Target, a reverse transcriptase zinc-binding domain-containing protein from Eleusine coracana subsp. coracana (possibly one domain of it): MIEHLLIRCVFSRDIWHHVLQWIGLAELQPRGDEASFNTWWRRASQRARKDTRKGLNSIIILTSWFLWKYRNRVVFDAHTPRPQILISEIRDEAKCWALAGAKRLGRILSQ

Starting design, a 64-residue minibinder: STGMVREAADDVDDELMEELRRAHARARRDPTRATRGQQRSIRRSLRSVRQVKADLVALIEASE

Predicted structure:
């Protein structure tokens, strides 16, 4: 179920915490009582400054994609869960996108 | 429940892709500003953004 994959699972909440902490926005992470991915994303976007919203959305999209890919690796390939590896992969890809010219993403990464 | 993910997949094509496509076009027009390695890196990032969109669309369709 997409909600469990993206927001309700303890592993996913750990990933959101560390990714958002890395970019200085840990206060925007899903709260314990937030079980709807759409509701959380809307709250985070509304709380973010207007000039950081586009970069935040890029991080959320990228992190969501990695969570889904990682779930597939764990389920189908008997992969041992390694949150540090996933966090590192997310950071590396975000930096690659920023260096390639994703300026709004680059701005949020440098704040 | 999937409305925000669908909206986000559309946004990936509208804004992130546009920034990267502009960067790629600039790098191709002026090789003195971007090495061959930098051009390859931009192409790699464009491919990964496209893959993200395709996979999120597939995720949305599978969850419906």
């Amino acid at each position: 179920m997409i909600e469990h994959l993206l927001i309700r699972c303890v592993f996913s909440r750990d990933i959101w915490h560390h990714v958002l902490q890395w970019i200085g926005l840990a206060e925007l992470q899903p709260r314990g009582d937030e079980a709807s991915f759409n509701t959380w994303w809307r709250r985070a976007s509304q709380r973010a400054r207007k000039d950081t919203r586009k970069g935040l959305n890029s991080i959320i999209i990228l992190t969501s994609w990695f969570l889904w890919k990682y779930r597939n690796r764990v389920v189908f390939d008997a992969h041992t869960p390694r949150p540090q590896i996933l966090i590192s992969e997310i950071r590396d890809e975000a930096k690659c996108w920023a260096l390639a010219g994703a300026k709004r993403l680059g701005r949020i990464l440098s704040q | 429940s999937t409305g925000m993910v669908r909206e986000a997949a559309d946004d990936v094509d509208d804004e992130l892709m546009e920034e990267l496509r502009r960067a790629h076009a600039r790098a191709r027009r002026d090789p003195t500003r971007a090495t061959r390695g930098q051009q390859r890196s931009i192409r790699r990032s464009l491919r990964s953004v496209r893959q993200v969109k395709a996979d999120l669309v597939a995720l949305i369709e599978a969850s419906e």

The site is mostly helical, and the binder lays two helices across it. The first runs from the target's Asn38 and Trp41, past Ile61 and Lys54, to the loop at Gly101 and Ala102. The second covers the target's Trp97, Trp65 and Trp68. All structures and outcomes here are computed; nothing has been measured. Each design adds one mutation to the current lead, the best design so far.

What happens with arginine in place of Gln51, on the binder's second helix? Predicted affinity increases. Glutamine rests against the target's Trp65, whereas arginine only grazes it, so the contacts do not explain the gain. This design becomes the current lead, and Arg51 is carried forward.

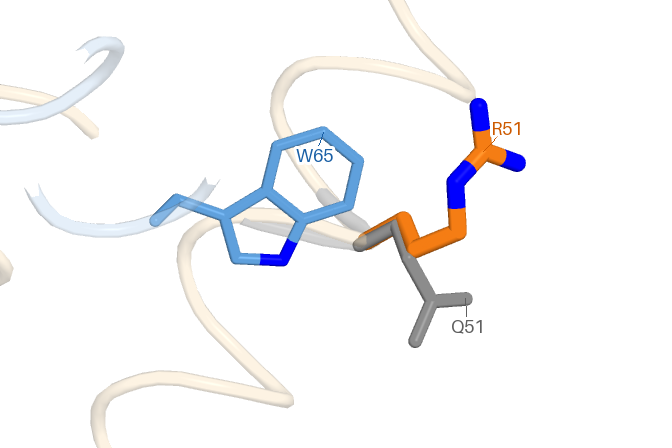
Arginine (orange) in place of the binder's Gln51 (gray), with the target's Trp65 in blue. Dashes in these pictures mark polar contacts in a single prediction; some don't hold up in repeat predictions, and the text doesn't count them.

How does aspartate in place of Glu19, on the first helix, fare? It is predicted to diminish binding. Both acids form a salt bridge with the target's Arg104, but aspartate gives up packing against Lys103 and a hydrogen bond to the Arg104 backbone. Being one carbon shorter, it may reach this patch less well. Glu19 stays.

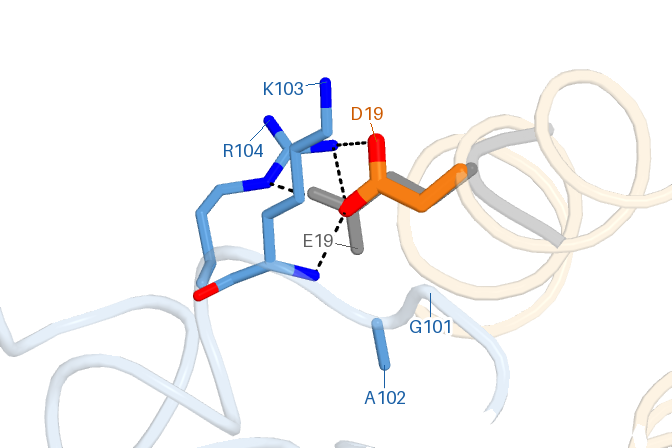
Aspartate in place of Glu19, with the target's Gly101 through Arg104.

What about threonine in place of Met4, early in the first helix? Predicted affinity is about the same. Methionine lies against the target's Asn38 and Trp41, with a backbone hydrogen bond to Asn38, while threonine merely brushes Asn38 and Arg42. The thinner contact has no evident cost, and the current lead stands.

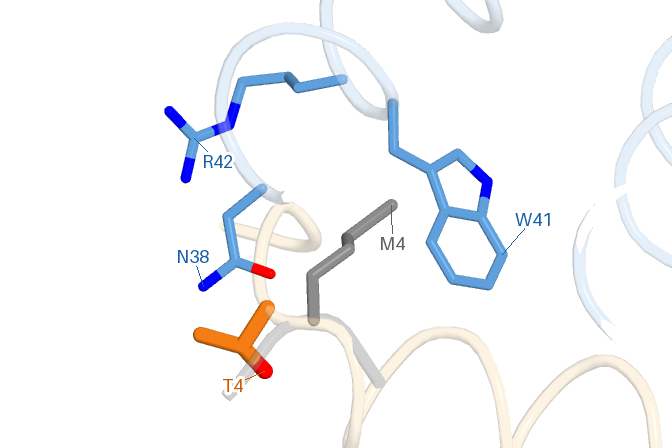
Threonine in place of Met4, with the target's Asn38, Trp41 and Arg42.

What does tyrosine in place of Arg51 do? The design is far less likely to bind, by the model. Arginine lightly touches the target's Trp65, but the tyrosine design cannot be placed reliably, leaving no new contacts to compare. Arg51 is kept.

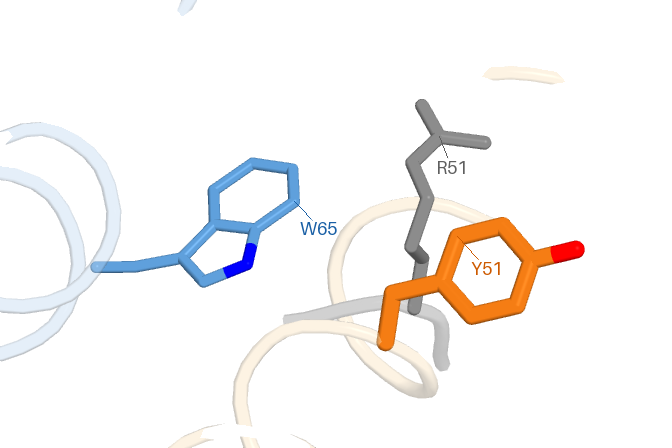
Tyrosine in place of Arg51, with the target's Trp65.

What follows from histidine in place of Leu56, on the second helix? Predicted affinity is much higher. Leucine makes nonpolar contact with the target's Ile61 and Trp65. Histidine still lies against Trp65, adds contact with Ser64, and hydrogen-bonds to both Ser64 and the Ile61 backbone. Its ring probably suits this spot because it can pack while pairing with polar groups, which leucine's side chain cannot do.

The first helix adjusts too, gaining packing against the target's Arg42, Lys54 and Asn57 and losing some at Phe37, Asn38 and Trp41. This design, with Arg51 and His56, becomes the current lead.

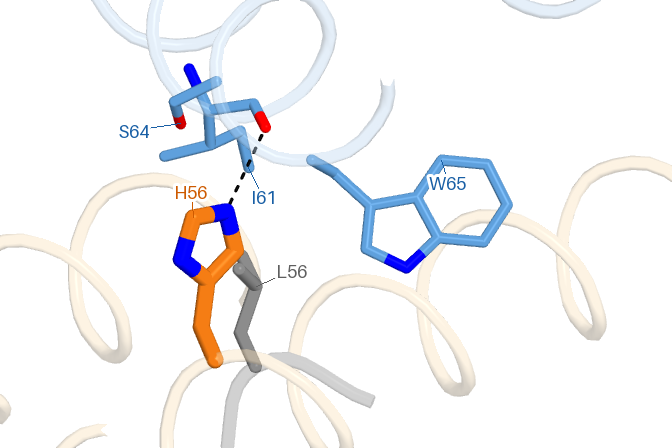
Histidine in place of Leu56, with the target's Ile61, Ser64 and Trp65.

How does the binder respond to arginine in place of Gln38, on its second helix? Predicted affinity is essentially unchanged. Glutamine has no lasting contact, while arginine reaches the target's Ala100 and hydrogen-bonds to the Leu99 backbone. Added contacts need not add up to a better design, and the mutation is not kept.

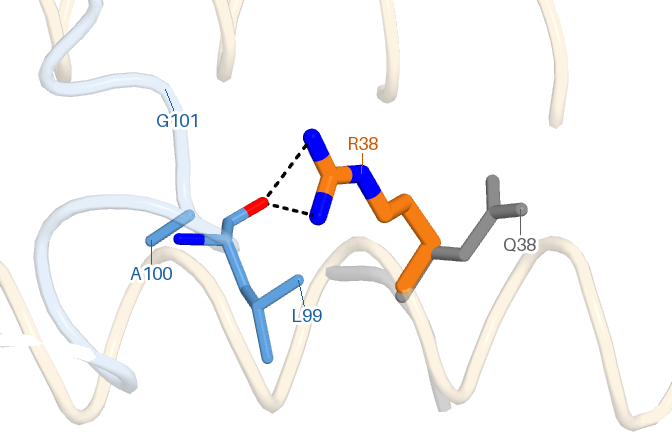
Arginine in place of Gln38, with the target's Leu99, Ala100 and Gly101.

What does aspartate in place of Glu19 do with His56 present? Predicted affinity decreases sharply. Here glutamate rests on the target's Gly101, while aspartate meets Ala102, hydrogen-bonds to the Lys103 backbone and forms a salt bridge with Arg104. However, the binder shifts, and its Met4 and Ala8 lose packing against the target's Trp41, Asn57 and Ile61. Those losses may outweigh the new contacts. Glu19 remains.

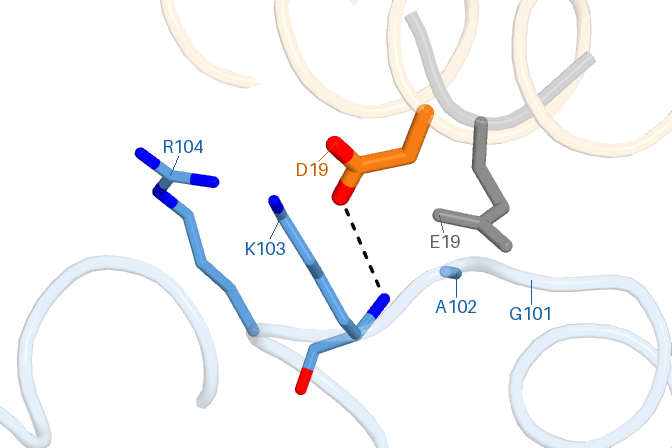
Aspartate in place of Glu19, with the target's Gly101 through Arg104 and the old binder overlaid on the new pose.

What about glutamate in place of Arg26, on the first helix? It is predicted to diminish binding greatly. Neither residue keeps in contact with the target, so no direct interaction explains this. The binder does move, and its Asp11 no longer packs against the target's Lys54. Reversing the charge may act indirectly, through the binder's own structure. Arg26 stays.

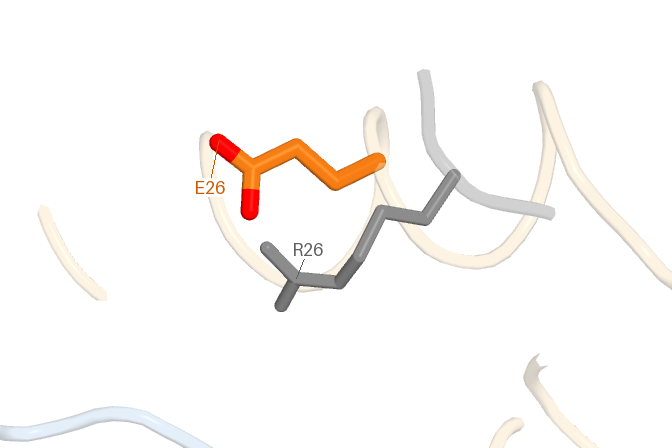
Glutamate in place of Arg26, with the old binder overlaid on the new pose.

How does methionine in place of Val52, on the second helix, turn out? Predicted affinity is much lower. Both side chains touch the target's Ile61, Trp65 and Trp97, but with methionine the binder shifts, and its Met4 and Val5 leave the target's Trp41. The longer side chain may be too much for a space that valine already fills. Val52 is retained.

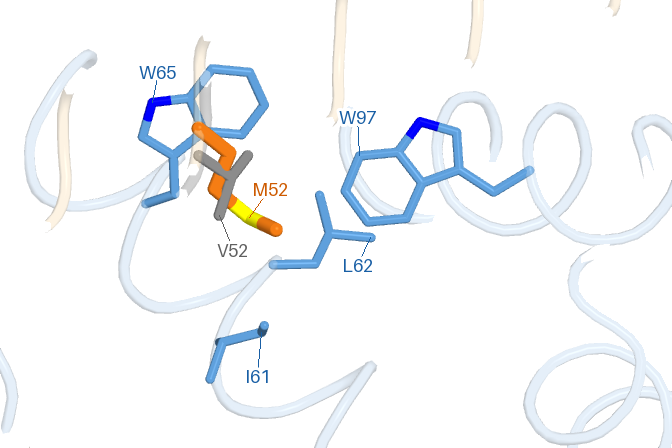
Methionine in place of Val52, with the target's Ile61, Leu62, Trp65 and Trp97.

What is the effect of lysine in place of Ser41, on the second helix? By the model, the design is about as likely to bind. Either residue only skims the target's Ala100, so the added length and charge seem to find no partner. The current lead is unchanged.

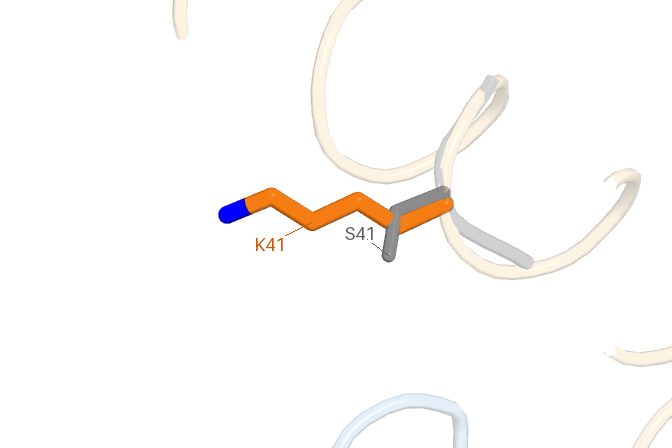
Lysine in place of the binder's Ser41.

What happens with glutamine in place of Ala9, on the first helix? Predicted affinity decreases steeply. Alanine sits just within reach of the target's Ile61, and glutamine instead grazes Trp41. The binder repositions, gaining a salt bridge from its Glu15 to the target's Lys54 but losing packing at its own Met4 and Ala8. The larger, polar side chain may not fit the previous arrangement. Ala9 stays.

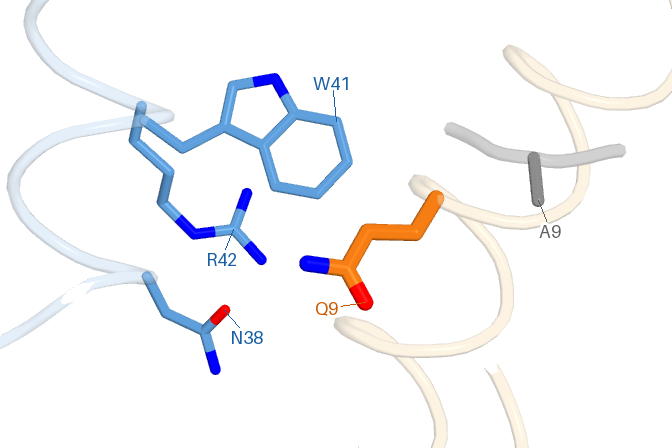
Glutamine in place of Ala9, with the target's Asn38, Trp41 and Arg42 and the old binder overlaid on the new pose.

How does glutamate in place of Leu59, late in the second helix, fare? The model makes it far less likely to bind. Leucine nestles against the target's Ile2 and Trp68, while glutamate keeps only Ile2 and the binder moves. A charged carboxylate is probably a poor match for this nonpolar patch. Leu59 is kept.

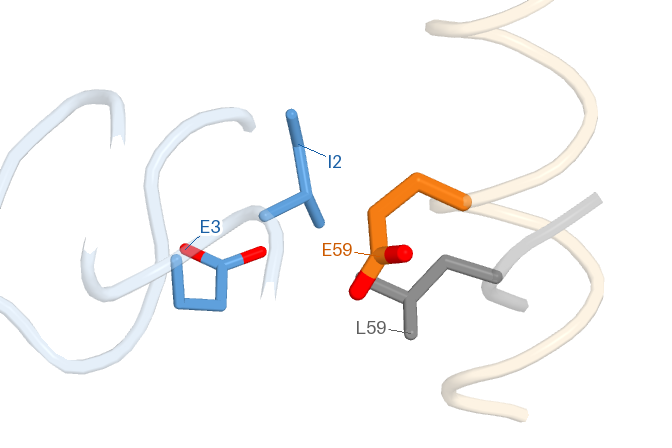
Glutamate in place of Leu59, with the target's Ile2 and Glu3 and the old binder overlaid on the new pose.

What comes of threonine in place of Val12, on the first helix? Predicted affinity is far lower. Valine lightly touches the target's Ser58, Trp97 and Ala102. Threonine settles against Asn57 and Ile61 instead, and the binder's Ala8 loses those same partners as the pose changes. Since the two side chains are similar in size, the polar hydroxyl is the likelier cause. Val12 remains.

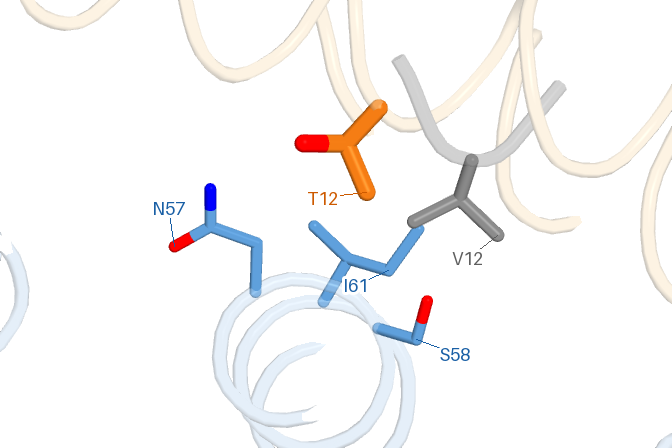
Threonine in place of Val12, with the target's Asn57, Ser58 and Ile61 and the old binder overlaid on the new pose.

What does tyrosine in place of Arg51 do with His56 present? It is again predicted to diminish binding greatly. In the current lead, arginine lies against the target's Trp65, while the tyrosine design has no dependable placement. His56 does not rescue the mutation, and Arg51 stays.

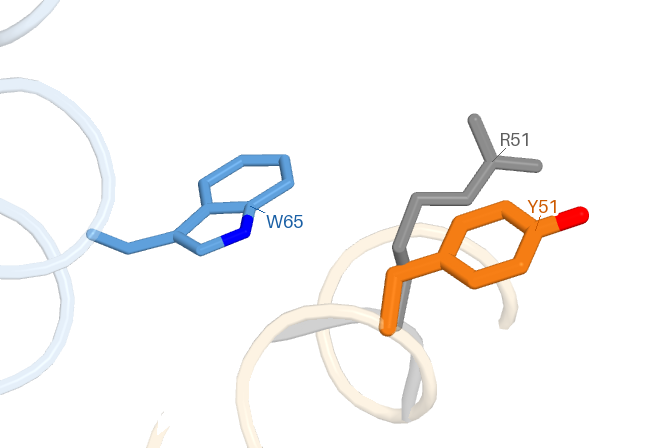
Tyrosine in place of Arg51, with the target's Trp65.

And what about tryptophan in place of Arg51? Predicted affinity decreases sharply here too. Arginine's contact with the target's Trp65 gives way to a pose too uncertain to interpret. Given the results for glutamine, arginine and both aromatics, this position may prefer a flexible, polar side chain to a bulky ring. The current lead stands.

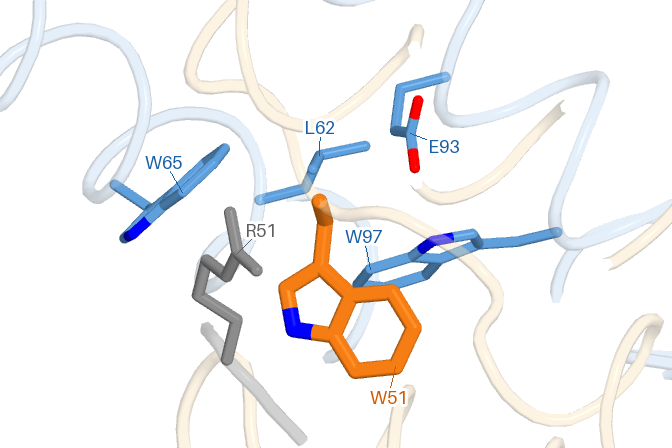
Tryptophan in place of Arg51, overlaid on the earlier design's pose, with the target's Leu62, Trp65, Glu93 and Trp97.

How does proline in place of Glu15, on the first helix, turn out? The design is much less likely to bind, by the model. Glutamate lies against the target's Ala102 and Lys103 and hydrogen-bonds to the backbone of Lys103 and Arg104. The proline design yields no trustworthy pose. Proline's side chain cannot make those bonds and tends to break helices, and either effect could be responsible. Glu15 is retained.

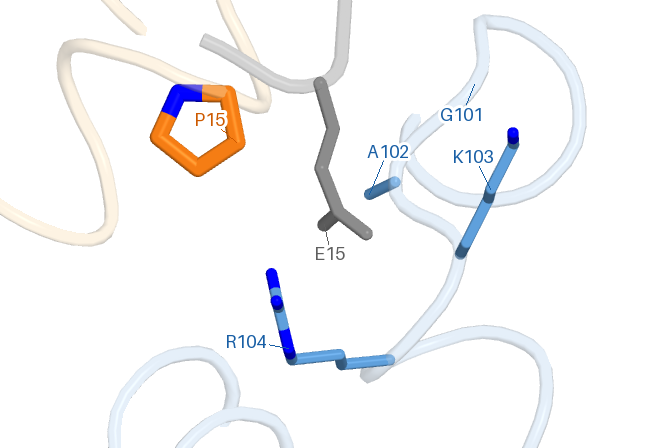
Proline in place of Glu15, with the target's Gly101 through Arg104.

What happens with aspartate in place of Met4? Predicted affinity is much lower. Methionine rests on the target's Trp41 and Arg42, while aspartate only brushes Arg42, and the binder's Ser48 also loses packing against the target's Trp97. Threonine shed packing here at no evident cost, so the negative charge may be the trouble, although that comparison used an earlier lead. Met4 stays.

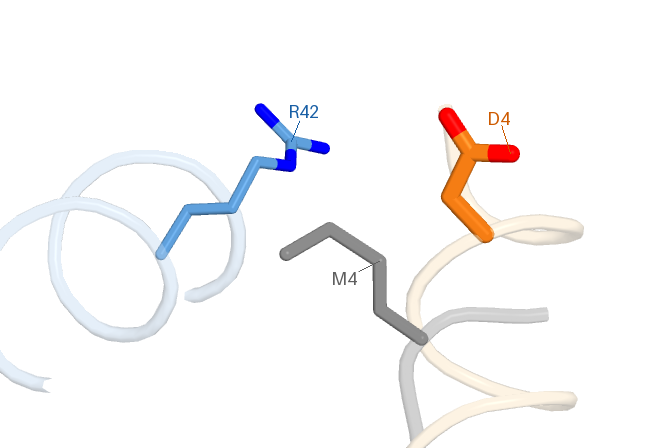
Aspartate in place of Met4, with the target's Arg42 and the old binder overlaid on the new pose.

The best design overall has arginine in place of Gln51 and histidine in place of Leu56. Its predicted affinity is much higher than the starting design's, and its interface is modelled with confidence.

Final sequence: STGMVREAADDVDDELMEELRRAHARARRDPTRATRGQQRSIRRSLRSVRRVKADHVALIEASE

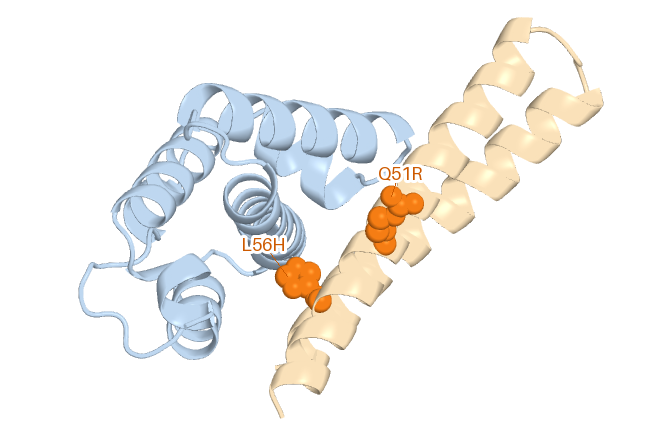
The whole final complex, with the target pale blue, the binder pale orange and the changed side chains, Arg51 and His56, as orange spheres.

The predictions favor a second helix that covers the target's tryptophans while satisfying nearby polar groups. The binder's Val49, Val52 and Leu59 supply nonpolar packing, and its Ser45, Ser48 and Asp55 add hydrogen bonds. Position 56 does better with histidine, which both packs against the target's Trp65 and bonds to Ser64 and the Ile61 backbone. At position 51, arginine is the best residue tried.

On the first helix, they favor small or nonpolar residues at positions 9 and 12, and glutamates at 15 and 19 beside the target's loop. The binder's Met4, Val5 and Ala8 cover the region around the target's Trp41 and Ile61, and its Asp11 pairs with the target's Lys54. The predictions disfavor aromatic rings at 51, methionine's extra length at 52, negative charge at 4, 26 or 59, proline at 15 and the shorter acid at 19. Many of the large predicted losses come with a shifted binder, so the predictions favor adding contacts that leave both helices seated.